# Nanobody design review: a Mesorhizobium KaiB family protein

The starting design is a 125-residue nanobody (VHH) that the modelling cannot place reliably on its target, a circadian clock KaiB family protein from an unclassified Mesorhizobium. Every structure here, and every gain or loss, is a computed estimate and not a measurement.

Target sequence, possibly one domain of the protein: MTRKLRADAPVRLRLYVAGDSPAMQTALECRHMILQRLGSRIEIEVIDILEDRHAARSAGILAAPTLSDDTQSPPRRLVGYLGAPEDVLGHFDLLGIGATS

Starting nanobody: QVQLQESGGGLVQAGGSLRLSCAASGRTIQLLTMGWFRQAPGKEREFVAAINWLRGSTKYVDSVKGRFTISRDNSKNTVYLEMNSLKPEDTAVYYCGAHIGYRLRRTGPEQYAYWGQGTQVTVSS

Backbone model:
């Protein structure tokens, strides 16, 4: 099921990170590519779980990097490797946004 | 796209003060770190200071500690560099830079994806 995205009501995801390992860099680059691709139709907030431990514990985040749609119940999440934007978008049902594909 | 615009440069006497501003516009949500670099004639671009958008953590090159203060106004997407006790060796073109990572440990210019056009600071004796 493909979500319908609008610039006035963007999809909001959270990317939980810790430290500066290659995996964190890959996740941040993936976030950047997704933001460039989808523009104002998506927002991806970054949360540093080493500096904001209450946010991590309240959301139940046990590992980084984790990309999460916390607006769903239960949250829809992708944990670990976040280097393939197409796979990430597919996981969140965002691949066909704004076009028939 | 992200645009960075510096302002506040000029000519000042040694011991004086200047405040530089860097306004970010466009899709600024993708930026997590903003910083200042400077380049004197014949020298490479040198890290001066950086600030993390998430927590406001800062880092400075040793030569400016105690004299320069980096700060951010989140509501204006603007970063400031307050420069006090200026010396002739502070003379340079100052560049605002920004990047998508939140890490302050790496201070090389290769970490920065977006740059302003620079503003001249000249400190006379």
């Amino acid at each position: 099921m493909t979500r319908k995205l609008r610039a006035d009501a963007p999809v909001r995801l959270r990317l939980y990170v810790a430290g500066d390992s290659p995996a964190m860099q890959t996740a941040l680059e993936c976030r950047h590519m997704i933001l460039q691709r989808l523009g104002s139709r998506i927002e991806i907030e970054v949360i540093d779980i080493l500096e904001d431990r209450h946010a991590a514990r309240s959301a139940g985040i046990l590992a980084a990097p984790t990309l999460s749609d916390d607006t769903q119940s239960p949250p829809r999440r992708l944990v670990g490797y976040l280097g393939a934007p197409e796979d990430v978008l597919g996981h969140f049902d965002l691949l066909g946004i704004g076009a028939t594909s | 796209q992200v645009q960075l615009q510096e302002s506040g440069g000029g000519l000042v006497q040694a011991g004086g003060s200047l405040r530089l501003s860097c306004a970010a516009s466009g899709r600024t949500i993708q930026l997590l770190t903003m910083g200042w670099f400077r380049q004197a004639p014949g020298k490479e671009r040198e890290f001066v200071a950086a600030i993390n958008w998430l927590r406001g953590s800062t880092k400075y090159v040793d030569s400016v500690k105690g004299r320069f203060t980096i700060s951010r106004d989140n509501s204006k997407n603007t970063v400031y560099l307050e420069m006090n006790s200026l010396k002739p060796e502070d003379t340079a073109v100052y560049y605002c830079g920004a990047h998508i990572g939140y890490r302050l440990r790496r201070t090389g210019p290769e970490q920065y994806a977006y740059w302003g056009q620079g503003t001249q600071v000249t400190v006379s004796s």

Residues are numbered sequentially along each chain, not by an antibody scheme. All replacements are in the nanobody, and each candidate is compared with the parent sequence, the best design up to that point.

## 1. Y102H/R103A

In CDR3, Tyr102 becomes a smaller aromatic and Arg103 loses its charge and reach. Neither has defined contacts in the unplaced parent. The candidate scores below the parent sequence, and its position stays uncertain.

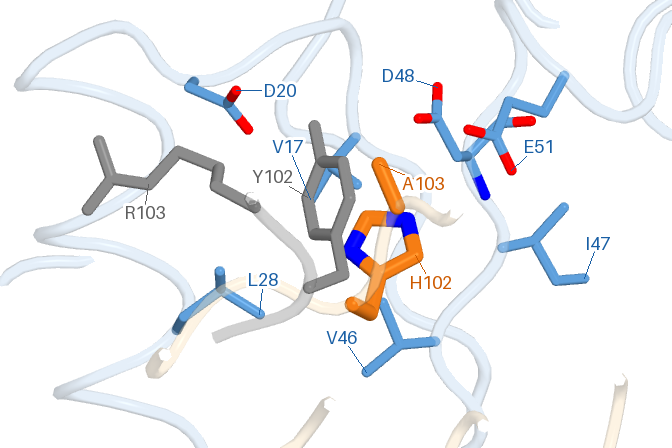
Y102H/R103A with target Val17, Asp20, Leu28 and Asp48; in close-ups the old side chain is gray, the new one orange and the target's residues blue. These views use one predicted model apiece and draw its polar contacts as dashes; some don't hold up in repeat predictions, and the text doesn't count them.

## 2. L32M/G101L

A flexible methionine replaces Leu32 in CDR1, and leucine adds bulk at Gly101 in CDR3, both positions without known partners. The calculation disfavors the pair. No dependable pose emerges, and the two effects cannot be separated.

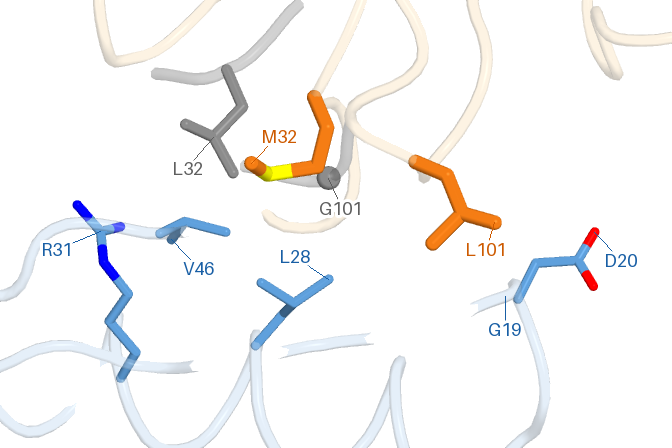
L32M/G101L with target Gly19, Asp20, Leu28, Arg31 and Val46.

## 3. I29L/L54I

Ile29 in CDR1 and Leu54 in CDR2, neither with assigned contacts, change branching while staying hydrophobic. This candidate scores below the parent, again without a settled placement.

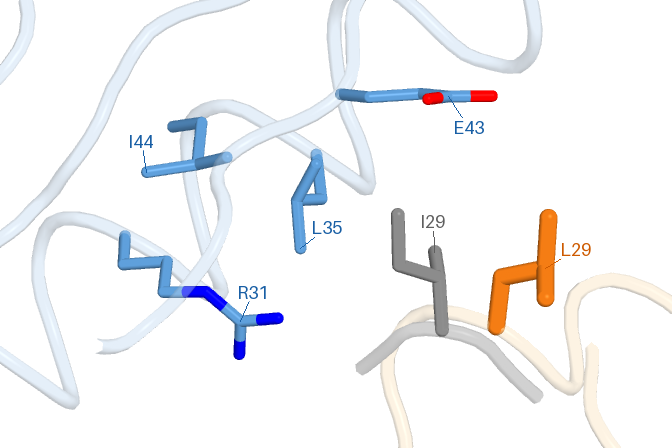
I29L with target Arg31, Leu35, Glu43 and Ile44.

## 4. R55S

Arg55 in CDR2, which has no established partner, becomes a short, neutral serine. The replacement is disfavored, and there is no reliable interface to explain why.

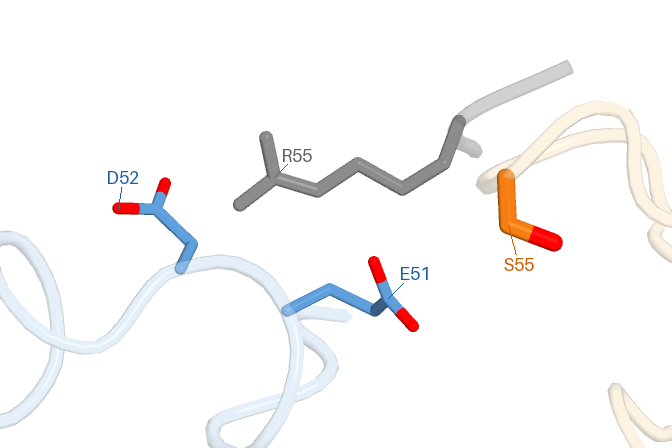
R55S with target Glu51 and Asp52.

## 5. L32I

Leu32 in CDR1, its contacts still unknown, now takes a beta-branched isomer. The result scores below the parent sequence and remains unplaced.

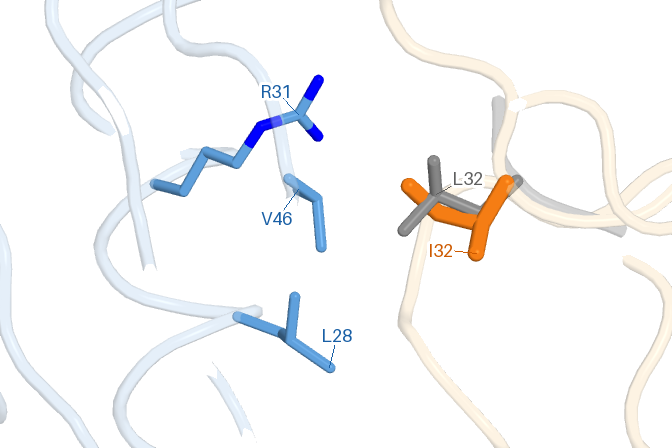
L32I with target Leu28, Arg31 and Val46.

## 6. Y102R

A flexible, positively charged chain replaces the ring of Tyr102, whose partners are undefined. The calculation disfavors it, and the binding mode stays unresolved.

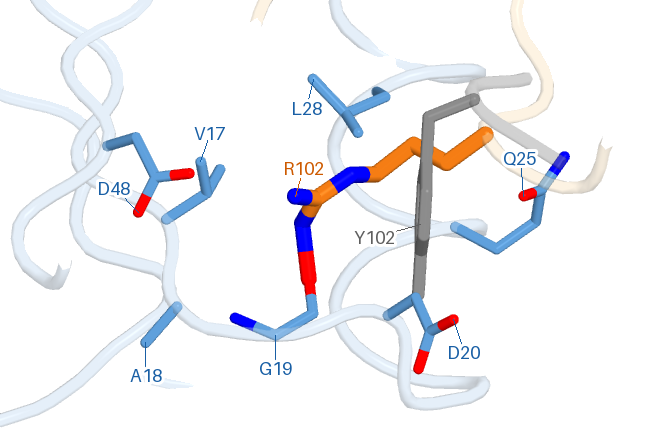
Y102R, with the old binder laid onto the new pose, and target Val17, Asp20, Gln25, Leu28 and Asp48.

## 7. Y102S

Serine keeps a hydroxyl at the same CDR3 position but drops the ring. It too scores below the parent. Tyrosine may be useful here, though the uncertain poses cannot show how.

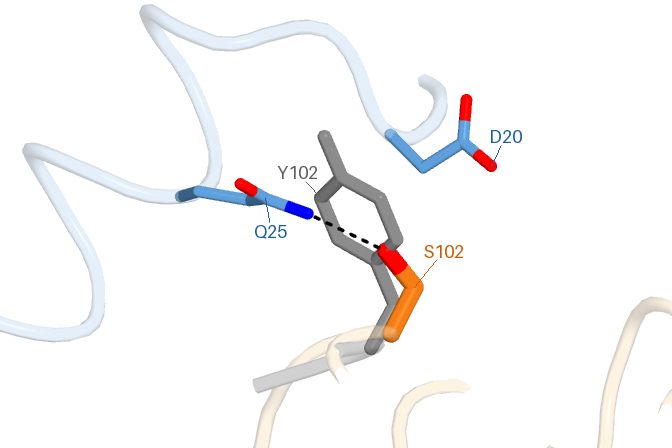
Y102S, with the old binder laid onto the new pose, and target Asp20 and Gln25.

## 8. Y114S

Tyr114, at the end of CDR3 and without assigned contacts, also trades its ring for serine. The candidate is disfavored, with no trustworthy pose to suggest a cause.

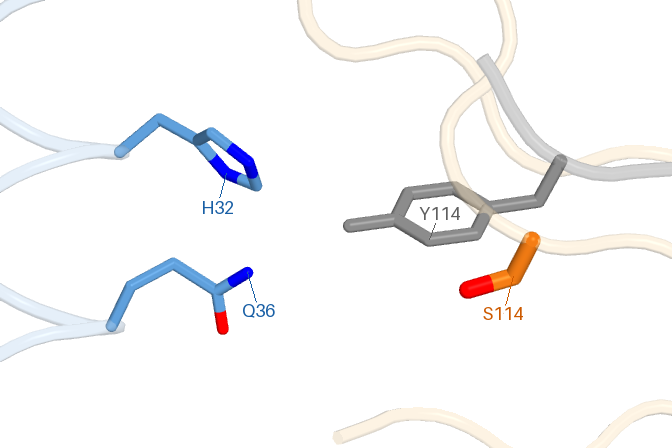
Y114S with target His32 and Gln36.

## 9. I100F

Phenylalanine puts a larger, flat hydrophobe in place of Ile100 in CDR3, whose contacts are undetermined. The design scores below the parent sequence and still cannot be positioned.

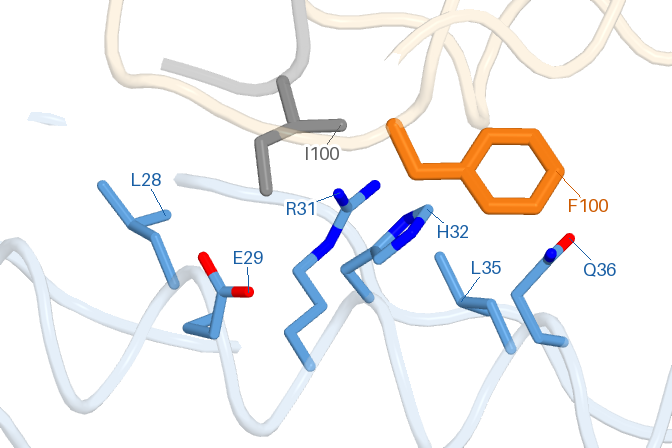
I100F with target Leu28, Glu29, Arg31 and His32.

## 10. L31D

Leu31 in CDR1, with no defined partner, becomes a negatively charged aspartate. The calculation favors this candidate. The nanobody now has a credible pose, in which Asp31 hydrogen-bonds to His32 on a target helix. A carboxylate plausibly suits this polar spot, next to the target's positive Arg31, better than leucine does. L31D is carried forward.

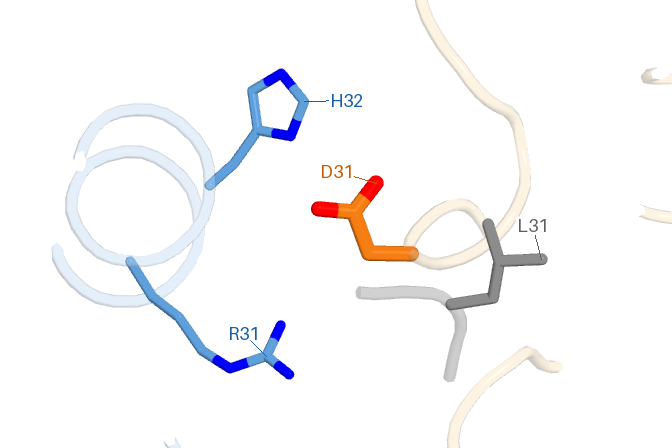
L31D with target Arg31 and His32.

## 11. R103W

Arg103 in CDR3, which rests against the target's loop residues Gly19 and Asp20, becomes tryptophan. The candidate scores above the parent sequence.

Trp103 keeps those contacts, hydrogen-bonds to the Gly19 backbone and reaches the target's helical Met24, Gln25 and Leu28. The pose shifts as well: the nanobody's Arg27 gains a hydrogen bond to target His32, and its Arg106 forms a salt bridge with Asp20 and a hydrogen bond to Gln25. The broad indole, with its hydrogen-bond donor, appears to span loop and helix, although some of the benefit may come from the repositioning. R103W joins the parent.

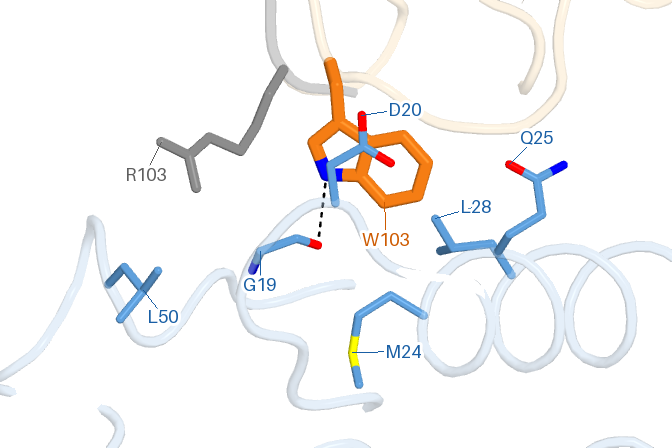
R103W with target Gly19, Asp20, Met24, Gln25 and Leu28.

## 12. R106K

Lysine preserves the positive charge of Arg106, the CDR3 residue that bonds to target Asp20 and Gln25. The replacement is disfavored by the calculation.

Lys106 makes no lasting contact with the target, and the pose moves. The nanobody's Tyr102 gains contact with Gly19, including a hydrogen bond to its backbone, but Trp103 loses Met24 and Leu28. Charge alone seems insufficient, probably because arginine's longer reach and forked guanidinium group let it serve both partners.

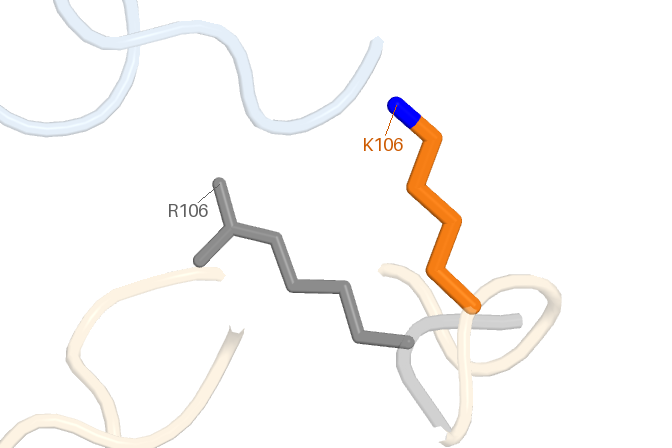
R106K, with the old binder laid onto the new pose; no target residue is near enough to be drawn.

## 13. Y102K

Tyr102 now lies against target Val17, Leu28 and Asp48, and hydrogen-bonds to Asp48. With lysine in its place, the candidate scores far below the parent and has no reliable pose. Lysine could in principle pair with the aspartate, but it probably cannot cover the hydrophobic residues as a ring does. The earlier histidine, arginine and serine variants are consistent with a need for both tyrosine's ring and its hydroxyl.

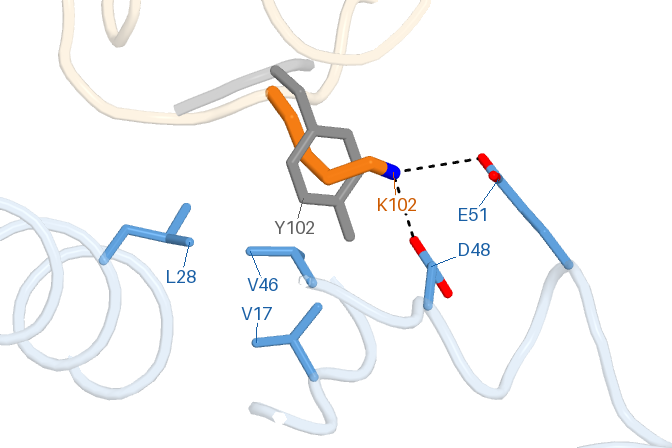
Y102K with target Val17, Leu28, Val46 and Asp48.

## 14. R106L

Leucine puts a nonpolar side chain where Arg106 engages target Asp20 and Gln25. The calculation strongly disfavors it, and the placement becomes uncertain. Leucine can form neither the salt bridge nor the hydrogen bond. Together with the lysine result, this suggests that both arginine's charge and its shape matter.

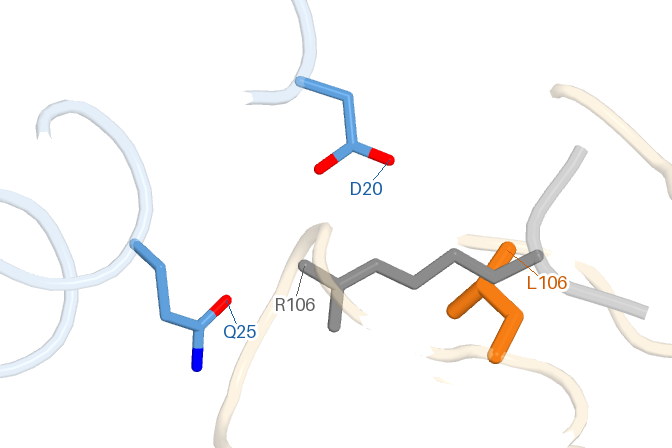
R106L with target Asp20 and Gln25.

## 15. D31N/G101E

Asp31, which touches and hydrogen-bonds to target His32, becomes a neutral amide, while Gly101, which only grazes target Leu28, becomes glutamate. The pair scores far below the parent sequence, and no dependable pose survives. Losing the CDR1 charge may be costly, or glutamate may crowd a tight, hydrophobic spot. Neither replacement is tested alone.

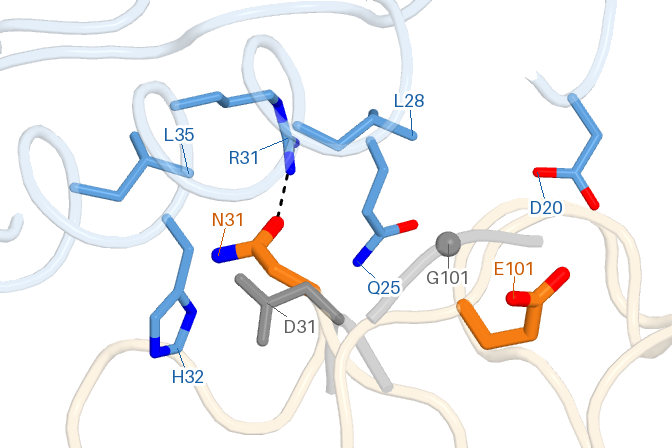
D31N/G101E with target Gln25, Leu28, Arg31 and His32.

## 16. R27S/H99F

Arg27 in CDR1, which leans on and hydrogen-bonds to target His32, shrinks to serine. His99 in CDR3, which has no persistent target contact, becomes phenylalanine. The candidate is strongly favored by the calculation.

Ser27 keeps a hydrogen bond to His32, and the nanobody's Asp31 gains a salt bridge with target Arg31. Phe99 makes no sustained contact either. Removing a bulky positive side chain may help CDR1 settle beside the target's arginine, and Phe99 may support CDR3 from within, but the gain cannot be assigned to either alone. Both are carried forward.

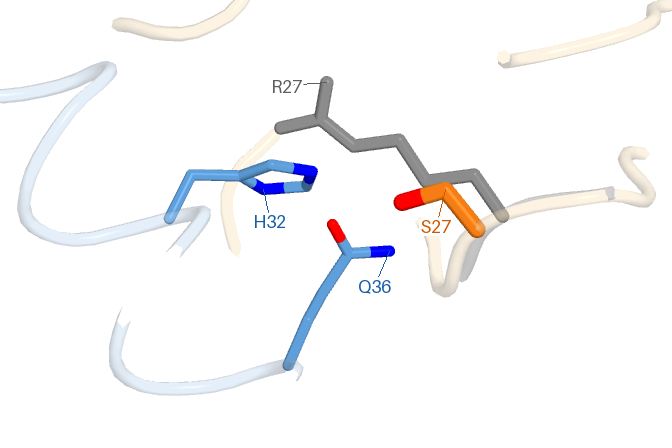
R27S with target His32 and Gln36.

## 17. I100M/Y102R

Methionine replaces Ile100, which sits against target Leu28, Glu29 and His32 and hydrogen-bonds through its backbone to Gln25. Arginine replaces Tyr102, which contacts target Val17, Leu28 and Asp48. This candidate scores far below the parent and cannot be placed with confidence. Losing the tyrosine is a likely contributor, given the other results at that position, but a more flexible residue at 100 could also fit the helix less well.

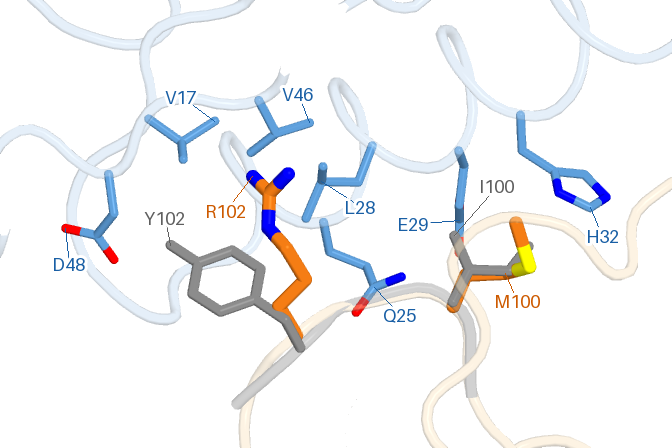
I100M/Y102R, with the variant laid onto the earlier design's pose, and target Val17, Gln25, Leu28, Glu29, His32 and Asp48.

## The best design

The best design is candidate 16, which carries R27S/L31D/H99F/R103W. It scores far above the starting design and has a confidently predicted interface.

Final sequence: QVQLQESGGGLVQAGGSLRLSCAASGSTIQDLTMGWFRQAPGKEREFVAAINWLRGSTKYVDSVKGRFTISRDNSKNTVYLEMNSLKPEDTAVYYCGAFIGYWLRRTGPEQYAYWGQGTQVTVSS

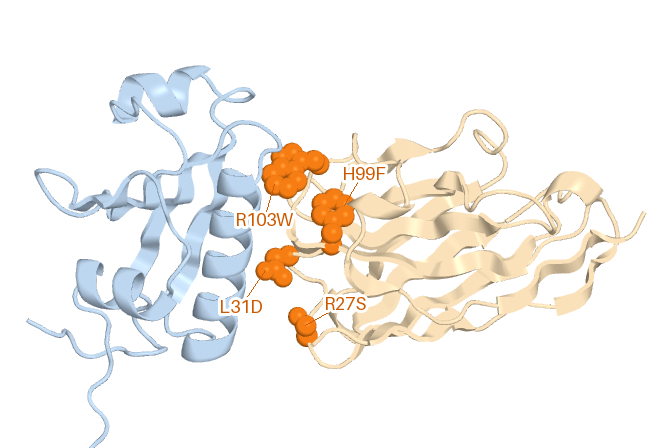
The whole final complex, with the target pale blue, the binder pale orange and the side chains that differ from the start as orange spheres.

## What this target wants from a binder

The predictions favor a binder that covers the target's helical face from Met24 to His32, along with the neighboring Gly19–Asp20 loop and the strand residues Val17, Val46 and Asp48.

CDR3 carries most of this interface, and its Ile100, Tyr102 and Trp103 all meet target Leu28. The models favor a branched aliphatic residue at 100, a tyrosine at 102 that combines hydrophobic contact with a hydrogen bond to target Asp48, and a tryptophan at 103 that links loop and helix. At 106 they favor arginine, which joins target Asp20 and Gln25.

In CDR1, the predictions favor aspartate at 31, facing target Arg31 and His32. A small polar residue at 27 also reaches His32, though it is tested only together with Phe99. In CDR2, Trp53 and Leu54 supply hydrophobic contact with target Val46, and Trp53 also touches target Arg31; neither is varied alone.

The calculations argue against replacing Tyr102 with a small or positively charged residue, and against lysine or leucine at 106. With less certainty, they discourage neutralizing Asp31 or enlarging Gly101, changes that appear only in combinations.